Mutating a minibinder against a Paraglaciecola GAF domain

A lysine stands out on the largely hydrophobic helical face of this target, a GAF domain-containing protein from Paraglaciecola. The starting design, a 91-residue minibinder, lays two helices against that face, while a strand near its N-terminus approaches the target's sheet. All structures and effects on binding described here come from prediction, with no laboratory measurement behind them.

Target sequence: MLNKLNIDDFELYLFNPRNKTLAITAAFTEKQPILLDLLVIPDITLGEGLIGKAAKSLVAQSIEDLRLNSDVEQNKSYNLSAFIVPIVTDDKLIGVIYCASKMVAAFTLQLQKSLNTISSITAIKMEKIGQ

Starting binder sequence: SDRRELLPLVVPDSDGNRFLVRVYVDDEGRLSAEIIDLDDSGVDLEALKDRLEENLNEVREEAEEEGVSMTRLLLAIPAVIVEVIFRRNQQ

Modelled complex:
């Protein structure tokens, strides 16, 4: 299903306002859910890396080629493009969605608009559930 | 029924109990869920299922109003599941 969008990896991070970190809470790679309790994935500090910078700025980040981005950690992933969209309502950070593709420039402007719309809907719903 | 499974998730609640959540869509576009309590915590699964389904379908309806396809809706579903399960005791 996500392959029809050229999305090969998906990660959901939730923001903990107490210590200002983002914790990975759901992830998929190659259309399979990752069992997070079998992985050691460190929390992300606000402002660190692609995910932390999107979270701090409250602005989505589109990376057409991850190989050219100085904020990308050296890793063993073969992803070539990413779209990182913060989940925000009323200027309040709730979390971050990270999408990546093994294709360069996979996140077209149309897909970016759809993901921003989805993020906005998601933020309102998550805040409503949390209240 | 003629429903399709979208994507399963394993999600913790705030106490660390793990739940396997399966989400389905029927021919009318309605979302339904099945929840398995992996840690046998004694949670009222029917109540949790009903609350999850209500919230999922509210997101689907909003997405339809904004012209967002079902395929792209898949990107919102994990966040709703996580929030409902994690915050099950906070309403």
């Amino acid at each position: 299903m996500l392959n029809k969008l050229n999305i090969d990896d998906f990660e959901l991070y939730l923001f903990n306002p107490r210590n200002k970190t983002l914790a990975i809470t759901a992830a998929f790679t190659e259309k399979q859910p990752i069992l997070l309790d079998l992985l050691v994935i460190p929390d992300i500090t606000l402002g660190e890396g692609l995910i932390g910078k999107a979270a701090k700025s409250l602005v989505a980040q589109s990376i057409e080629d991850l190989r050219l981005n100085s904020d990308v950690e050296q890793n063993k992933s073969y992803n070539l493009s990413a779209f990182i969209v913060p989940i925000v309502t009323d200027d309040k950070l709730i979390g971050v969605i990270y999408c990546a593709s093994k294709m360069v420039a996979a996140f077209t402007l149309q897909l970016q608009k759809s993901l921003n719309t989805i993020s906005s809907i998601t933020a309102i719903k998550m805040e409503k559930i949390g209240q | 029924s003629d429903r399709r499974e979208l994507l399963p998730l394993v999600v913790p609640d705030s106490d660390g109990n793990r739940f396997l959540v399966r989400v389905y869509v029927d021919d009318e576009g309605r979302l339904s869920a099945e929840i398995i309590d992996l840690d046998d915590s004694g949670v009222d699964l029917e109540a949790l299922k009903d609350r999850l389904e209500e919230n999922l379908n509210e997101v689907r309806e909003e997405a339809e109003e904004e012209g967002v396809s079902m395929t792209r809706l898949l990107l919102a579903i994990p966040a709703v599941i996580v929030e409902v399960i994690f915050r099950r005791n906070q309403q």

Each mutant is compared with the template, the best design so far. Mutations always refer to the binder.

1. The p.Ala79Lys mutant ranks far lower than the template. Ala79, on the binder's second helix, rests against target Leu12 and Met126, and with lysine there the model cannot place the binder reliably. A long, charged side chain probably has neither room nor a partner in this hydrophobic spot.

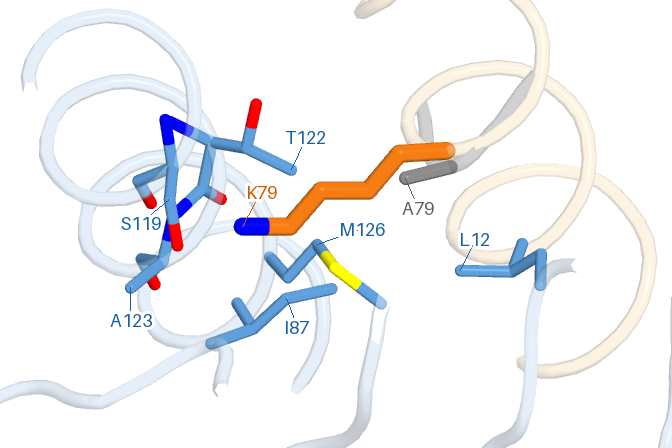
The p.Ala79Lys mutant laid onto the template's pose near target Leu12, Thr122 and Met126, with the old side chain gray, the new one orange and target residues blue. In every panel, a dashed line is a polar contact in that particular model; the discussion ignores those that don't recur across predictions.

2. With p.Gln91Leu, the ranking holds level. The binder's terminal glutamine hydrogen-bonds to the backbone of target Ile129, whereas leucine only grazes target Gln131. That bond seems dispensable, as is common at a mobile chain end.

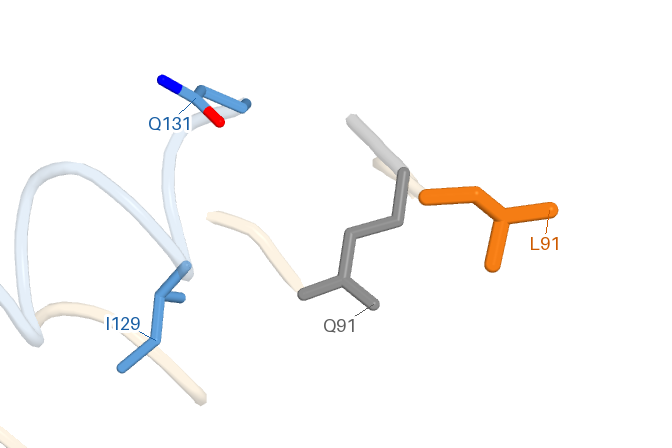
The p.Gln91Leu mutation beside target Ile129 and Gln131.

3. The p.Pro8Arg mutant ranks alongside the template. Proline and arginine both lean on target Pro33 from the loop before the binder's first strand. Arginine's aliphatic stem can presumably stand in for the ring, and its charge finds no partner.

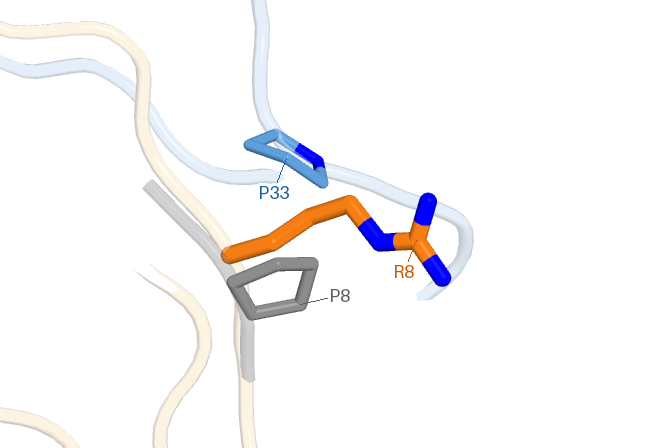
The p.Pro8Arg mutation beside target Pro33.

4. Little changes in rank with p.Gln90Arg. Glutamine in the binder's tail brushes target Gln131, and arginine brushes both Gly130 and Gln131, without a firm hold. Elsewhere, binder Thr71 leaves target Met1 at no evident cost.

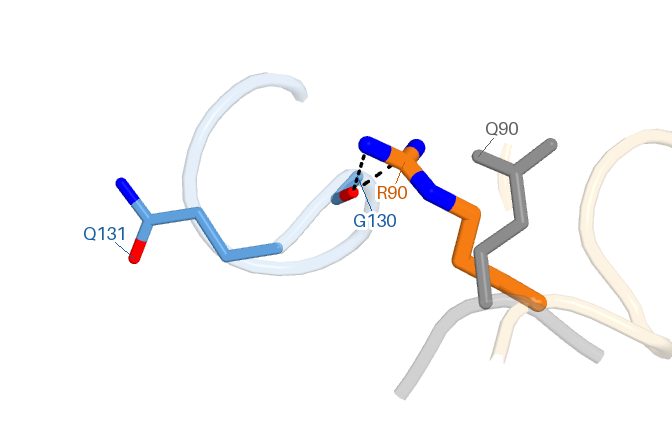
The p.Gln90Arg mutation near target Gly130 and Gln131.

5. For p.Leu7Met, the ranking is essentially unchanged. Either side chain lies against target Phe28, as one might expect of hydrophobic residues of similar size. Binder Leu74 also picks up target Leu2, but the starting design remains the template.

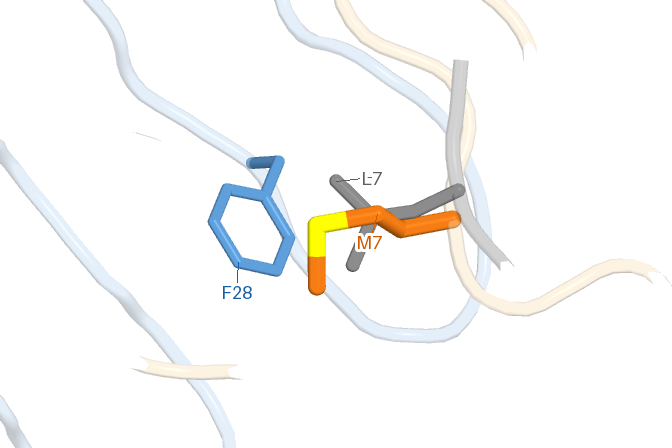
The p.Leu7Met mutation against target Phe28.

6. The p.Phe86Leu mutant ranks higher and becomes the template. Phe86, late in the second helix, has no consistent contact with the target. Leucine just reaches target Leu14, and neighboring binder Arg87 now packs against target Ile129. The smaller side chain may let the helix end settle closer, although such modest contact changes only partly explain the gain.

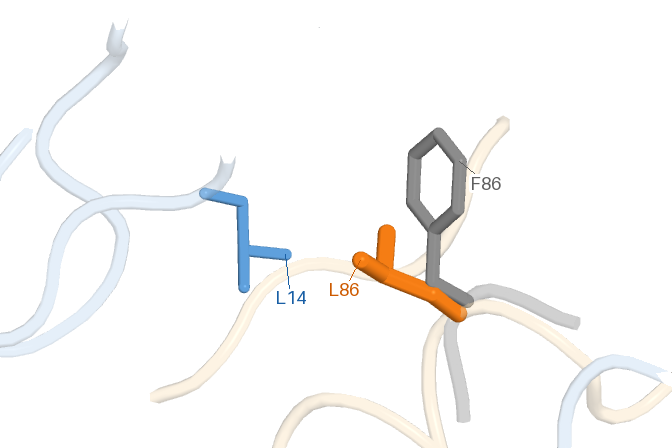
The p.Phe86Leu mutation near target Leu14.

7. Trimming the second helix with p.Val82Ala leaves the ranking about where it was. Valine sits against target Leu12, Leu14 and Thr25, while alanine makes only glancing contact with Leu12 and Thr25. The contacts do not explain why this loss of packing is tolerated.

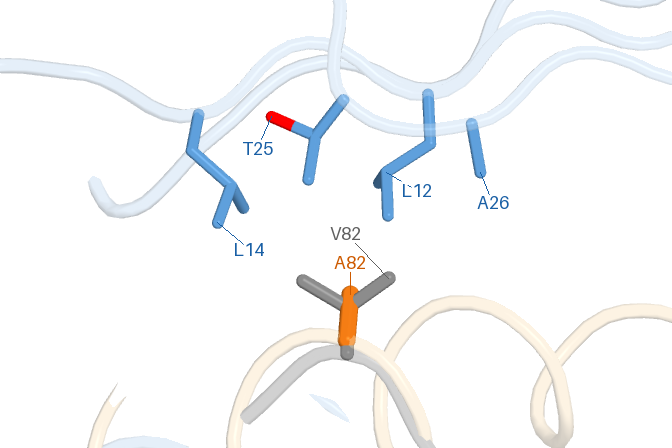
The p.Val82Ala mutation facing target Leu12, Leu14, Thr25 and Ala26.

8. The p.Asn55Leu mutant ranks lower. Asn55, on the binder's first helix, hydrogen-bonds to target Lys125 and packs against both it and Ile129. Leucine keeps only Ile129. Nearby packing also rearranges: binder Val59 gains target Ile121, for example, while binder Val84 loses Ile129. The likeliest cost is the hydrogen bond, since leucine offers nothing to a lysine's amino group.

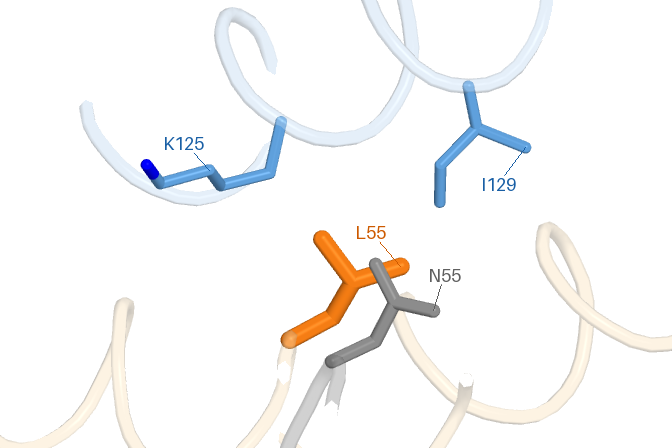
The p.Asn55Leu mutation beside target Lys125 and Ile129.

9. Reversing a charge with p.Glu58Lys gives a mutant that ranks far lower. In the template, this first-helix glutamate forms salt bridges with target Lys125 and Lys128. The mutant yields no trustworthy binding arrangement, plausibly because attraction to those lysines turns into repulsion.

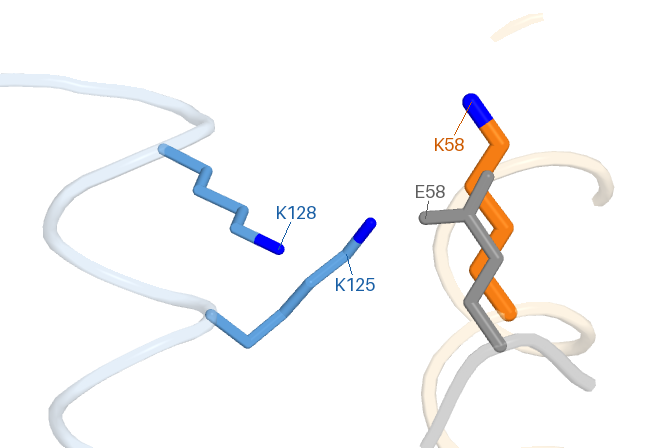
The p.Glu58Lys mutation facing target Lys125 and Lys128.

10. The p.Glu83Asp mutant falls far lower in the ranking. Both acids pack against target Met126 and Ile129 from the second helix, but the surroundings change. Binder Ala79 trades target Leu12 and Met126 for Thr122, and binder Glu66 loses target Ile121. Aspartate is a methylene shorter and a poorer helix former, so it may bring its charge too near the hydrophobic surface and unsettle the helix.

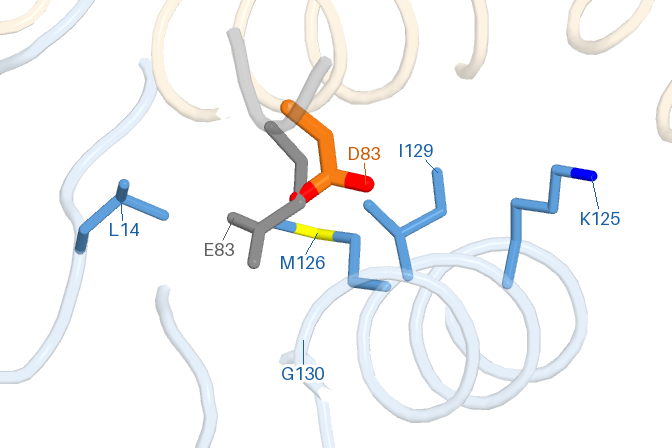
The p.Glu83Asp mutation among target Lys125, Met126 and Ile129.

11. With p.Leu9Ala, the design ranks far lower. Leu9 extends from the binder's first strand onto target Ala26 and Phe28, and the alanine mutant cannot be docked with confidence. A methyl group is probably too small to cover this hydrophobic patch.

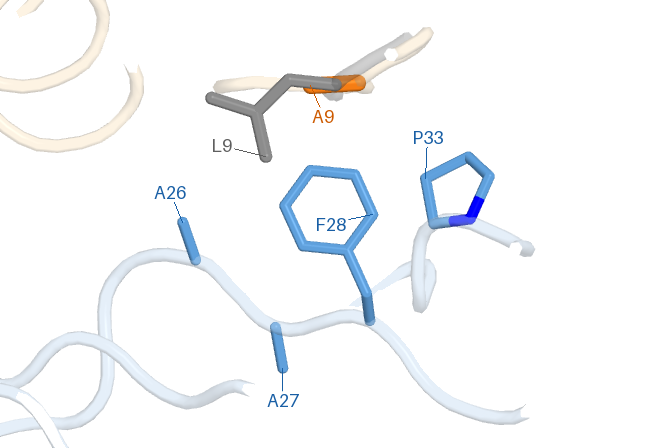
The p.Leu9Ala mutant laid onto the template's pose near target Ala26, Ala27, Phe28 and Pro33.

12. The p.Val80Trp mutant ranks far lower than the template. Val80, on the second helix, only skims target Lys125 and Ile129, yet tryptophan leaves the position of the binder unresolved. Light contact need not mean free space, and the indole likely crowds either the target helix or the binder's own core.

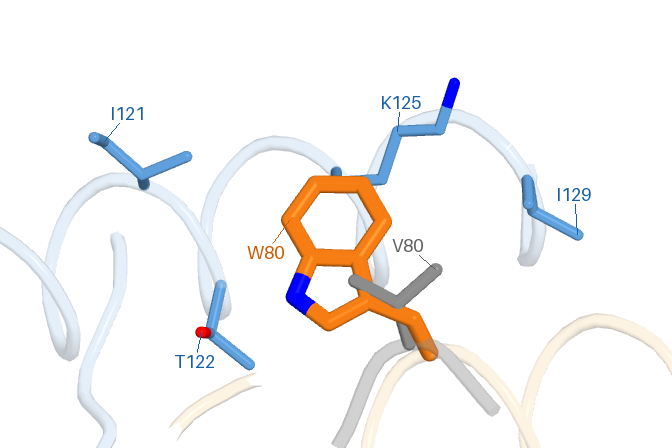
The p.Val80Trp mutation near target Ile121, Thr122, Lys125 and Ile129.

13. The ranking hardly moves with p.Gln90Tyr. Glutamine brushes target Ile129, Gly130 and Gln131, and tyrosine makes no lasting contact at all. Together with the arginine mutant, this suggests that position 90 contributes little.

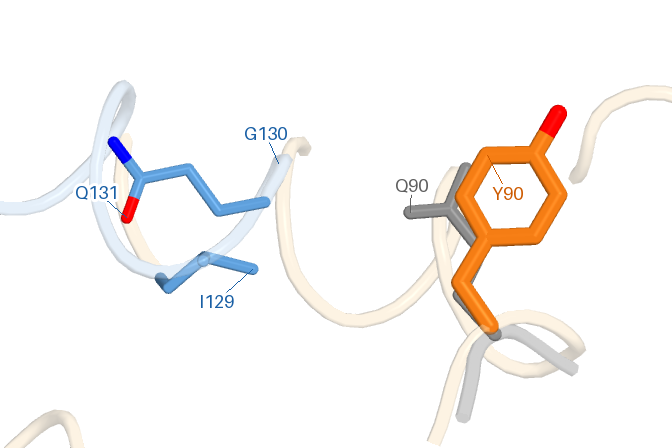
The p.Gln90Tyr mutation near target Ile129, Gly130 and Gln131.

14. The p.Leu9Ile mutant ranks level with the template. Where leucine spans target Ala26 and Phe28, isoleucine keeps only Ala26. It has the same volume and suits a strand, which apparently suffices.

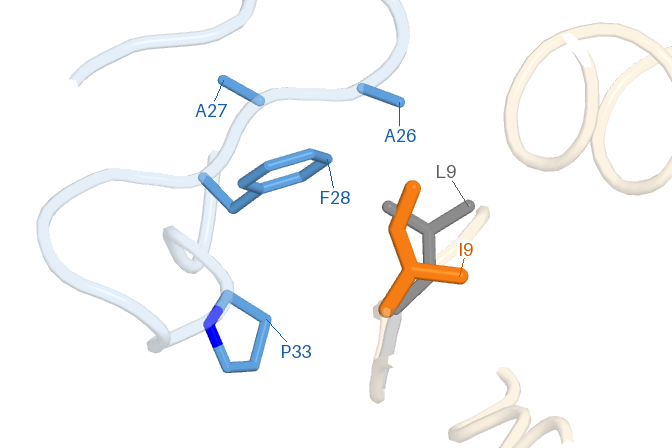
The p.Leu9Ile mutation beside target Ala26 and Phe28.

15. For p.Leu9Phe, the rank is much the same as the template's. Phenylalanine keeps target Phe28 and gives up Ala26, while binder Arg4 gains contact with target Met1. Taken with alanine and isoleucine, this suggests that hydrophobic bulk matters more here than exact shape. The template still carries only p.Phe86Leu.

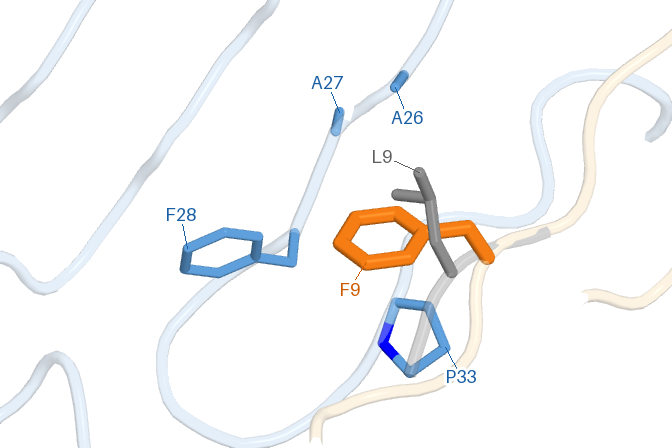
The p.Leu9Phe mutation beside target Ala26 and Phe28.

16. The p.Glu83Lys mutant ranks lower. Lysine preserves glutamate's packing against target Met126 and Ile129, and binder Arg87 gains a hydrogen bond to the backbone of target Gly130. The contacts alone do not explain the drop, though a positive charge near target Lys125 may be unwelcome. Since aspartate fares worse still, length seems to count here as well as charge.

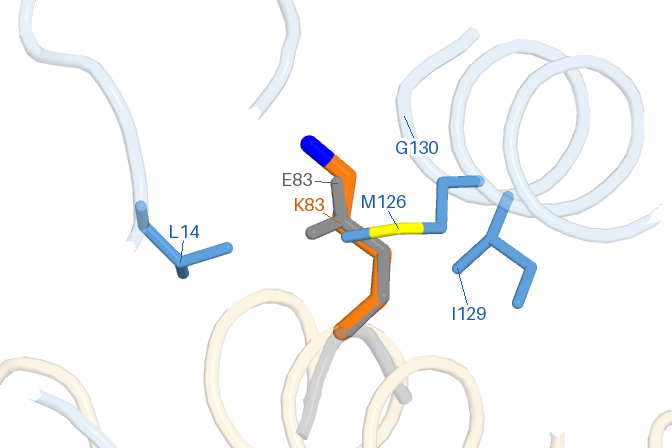
The p.Glu83Lys mutation beside target Met126, Ile129 and Gly130.

17. The p.Pro12Arg mutant ranks far higher and becomes the template. Pro12, in the binder's first strand, scarcely meets target Thr25. Arginine forms a main-chain hydrogen bond with Thr25, hydrogen-bonds to the backbones of target Ile24 and Leu39, and packs against Leu39. The binder shifts, so that its Pro8 and Val10 pair backbone to backbone with target Thr29 and Ala27 respectively, and its Leu9 packs against Ala27. In exchange, Pro8 leaves target Pro33, Val10 leaves target Leu35, and binder Arg18 loses its salt bridge with target Asp37. Proline has no amide hydrogen, so replacing it probably frees the strand to extend the target's sheet. This mutant cannot separate that effect from the contribution of the arginine side chain.

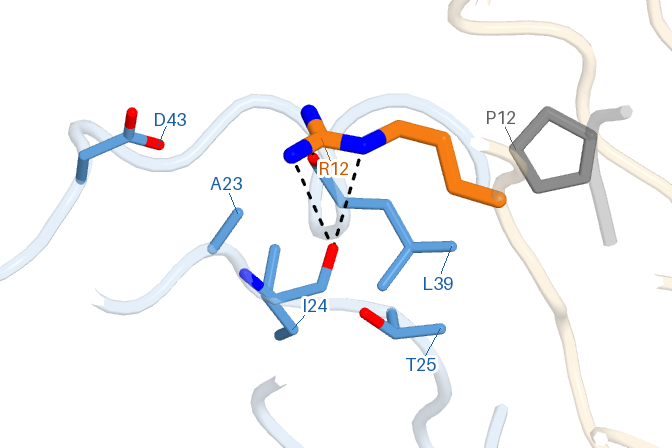
The p.Pro12Arg mutation among target Ala23, Ile24, Thr25, Leu39 and Asp43.

The best design overall is p.Pro12Arg + p.Phe86Leu, which ranks far higher than the start and has a confidently predicted interface.

Final binder sequence: SDRRELLPLVVRDSDGNRFLVRVYVDDEGRLSAEIIDLDDSGVDLEALKDRLEENLNEVREEAEEEGVSMTRLLLAIPAVIVEVILRRNQQ

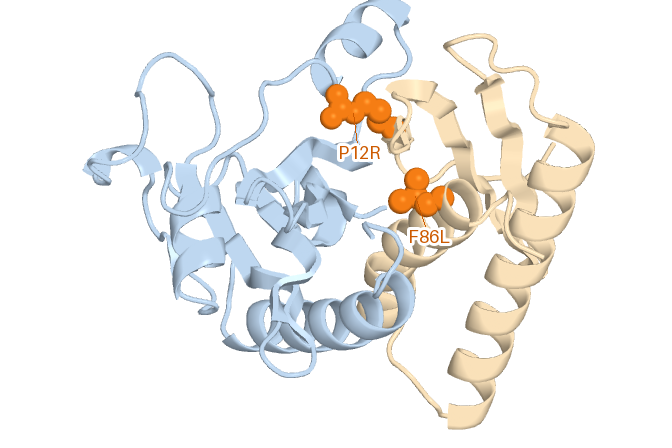
The whole final complex, with the target pale blue, the binder pale orange and the side chains that differ from the start as orange spheres.

The predictions favor a binder that pairs a strand with the target's sheet and lays a helix over the adjacent hydrophobic face. Binder positions 8, 10 and 12 supply backbone hydrogen bonds to target Thr29, Ala27 and Thr25, with arginine preferred over proline at 12. Position 9 needs a sizeable hydrophobic side chain near target Ala26 and Phe28: leucine, isoleucine and phenylalanine all serve, whereas alanine does not.

On the second helix of the final model, Leu75 lies against target Leu5, Leu115 and Ile118, and Pro78 against target Phe10, although neither position is tested by mutation. The predictions favor keeping 79 and 80 compact, with leucine over phenylalanine at 86 and glutamate at 83. In the final pose, Leu86 packs against target Ile129 and Glu83 forms a salt bridge with target Lys125.

That lysine appears to want acidic or hydrogen-bonding partners. Binder Asn55 and Glu58 fill this role in the earlier pose, but neither is among the final contacts, and all the other substitutions are assessed before the shift. With that caveat, the predictions argue against lysine at 58, 79 or 83, leucine at 55, tryptophan at 80 and aspartate at 83, and are indifferent to the changes tried at 7, 8, 82, 90 and 91.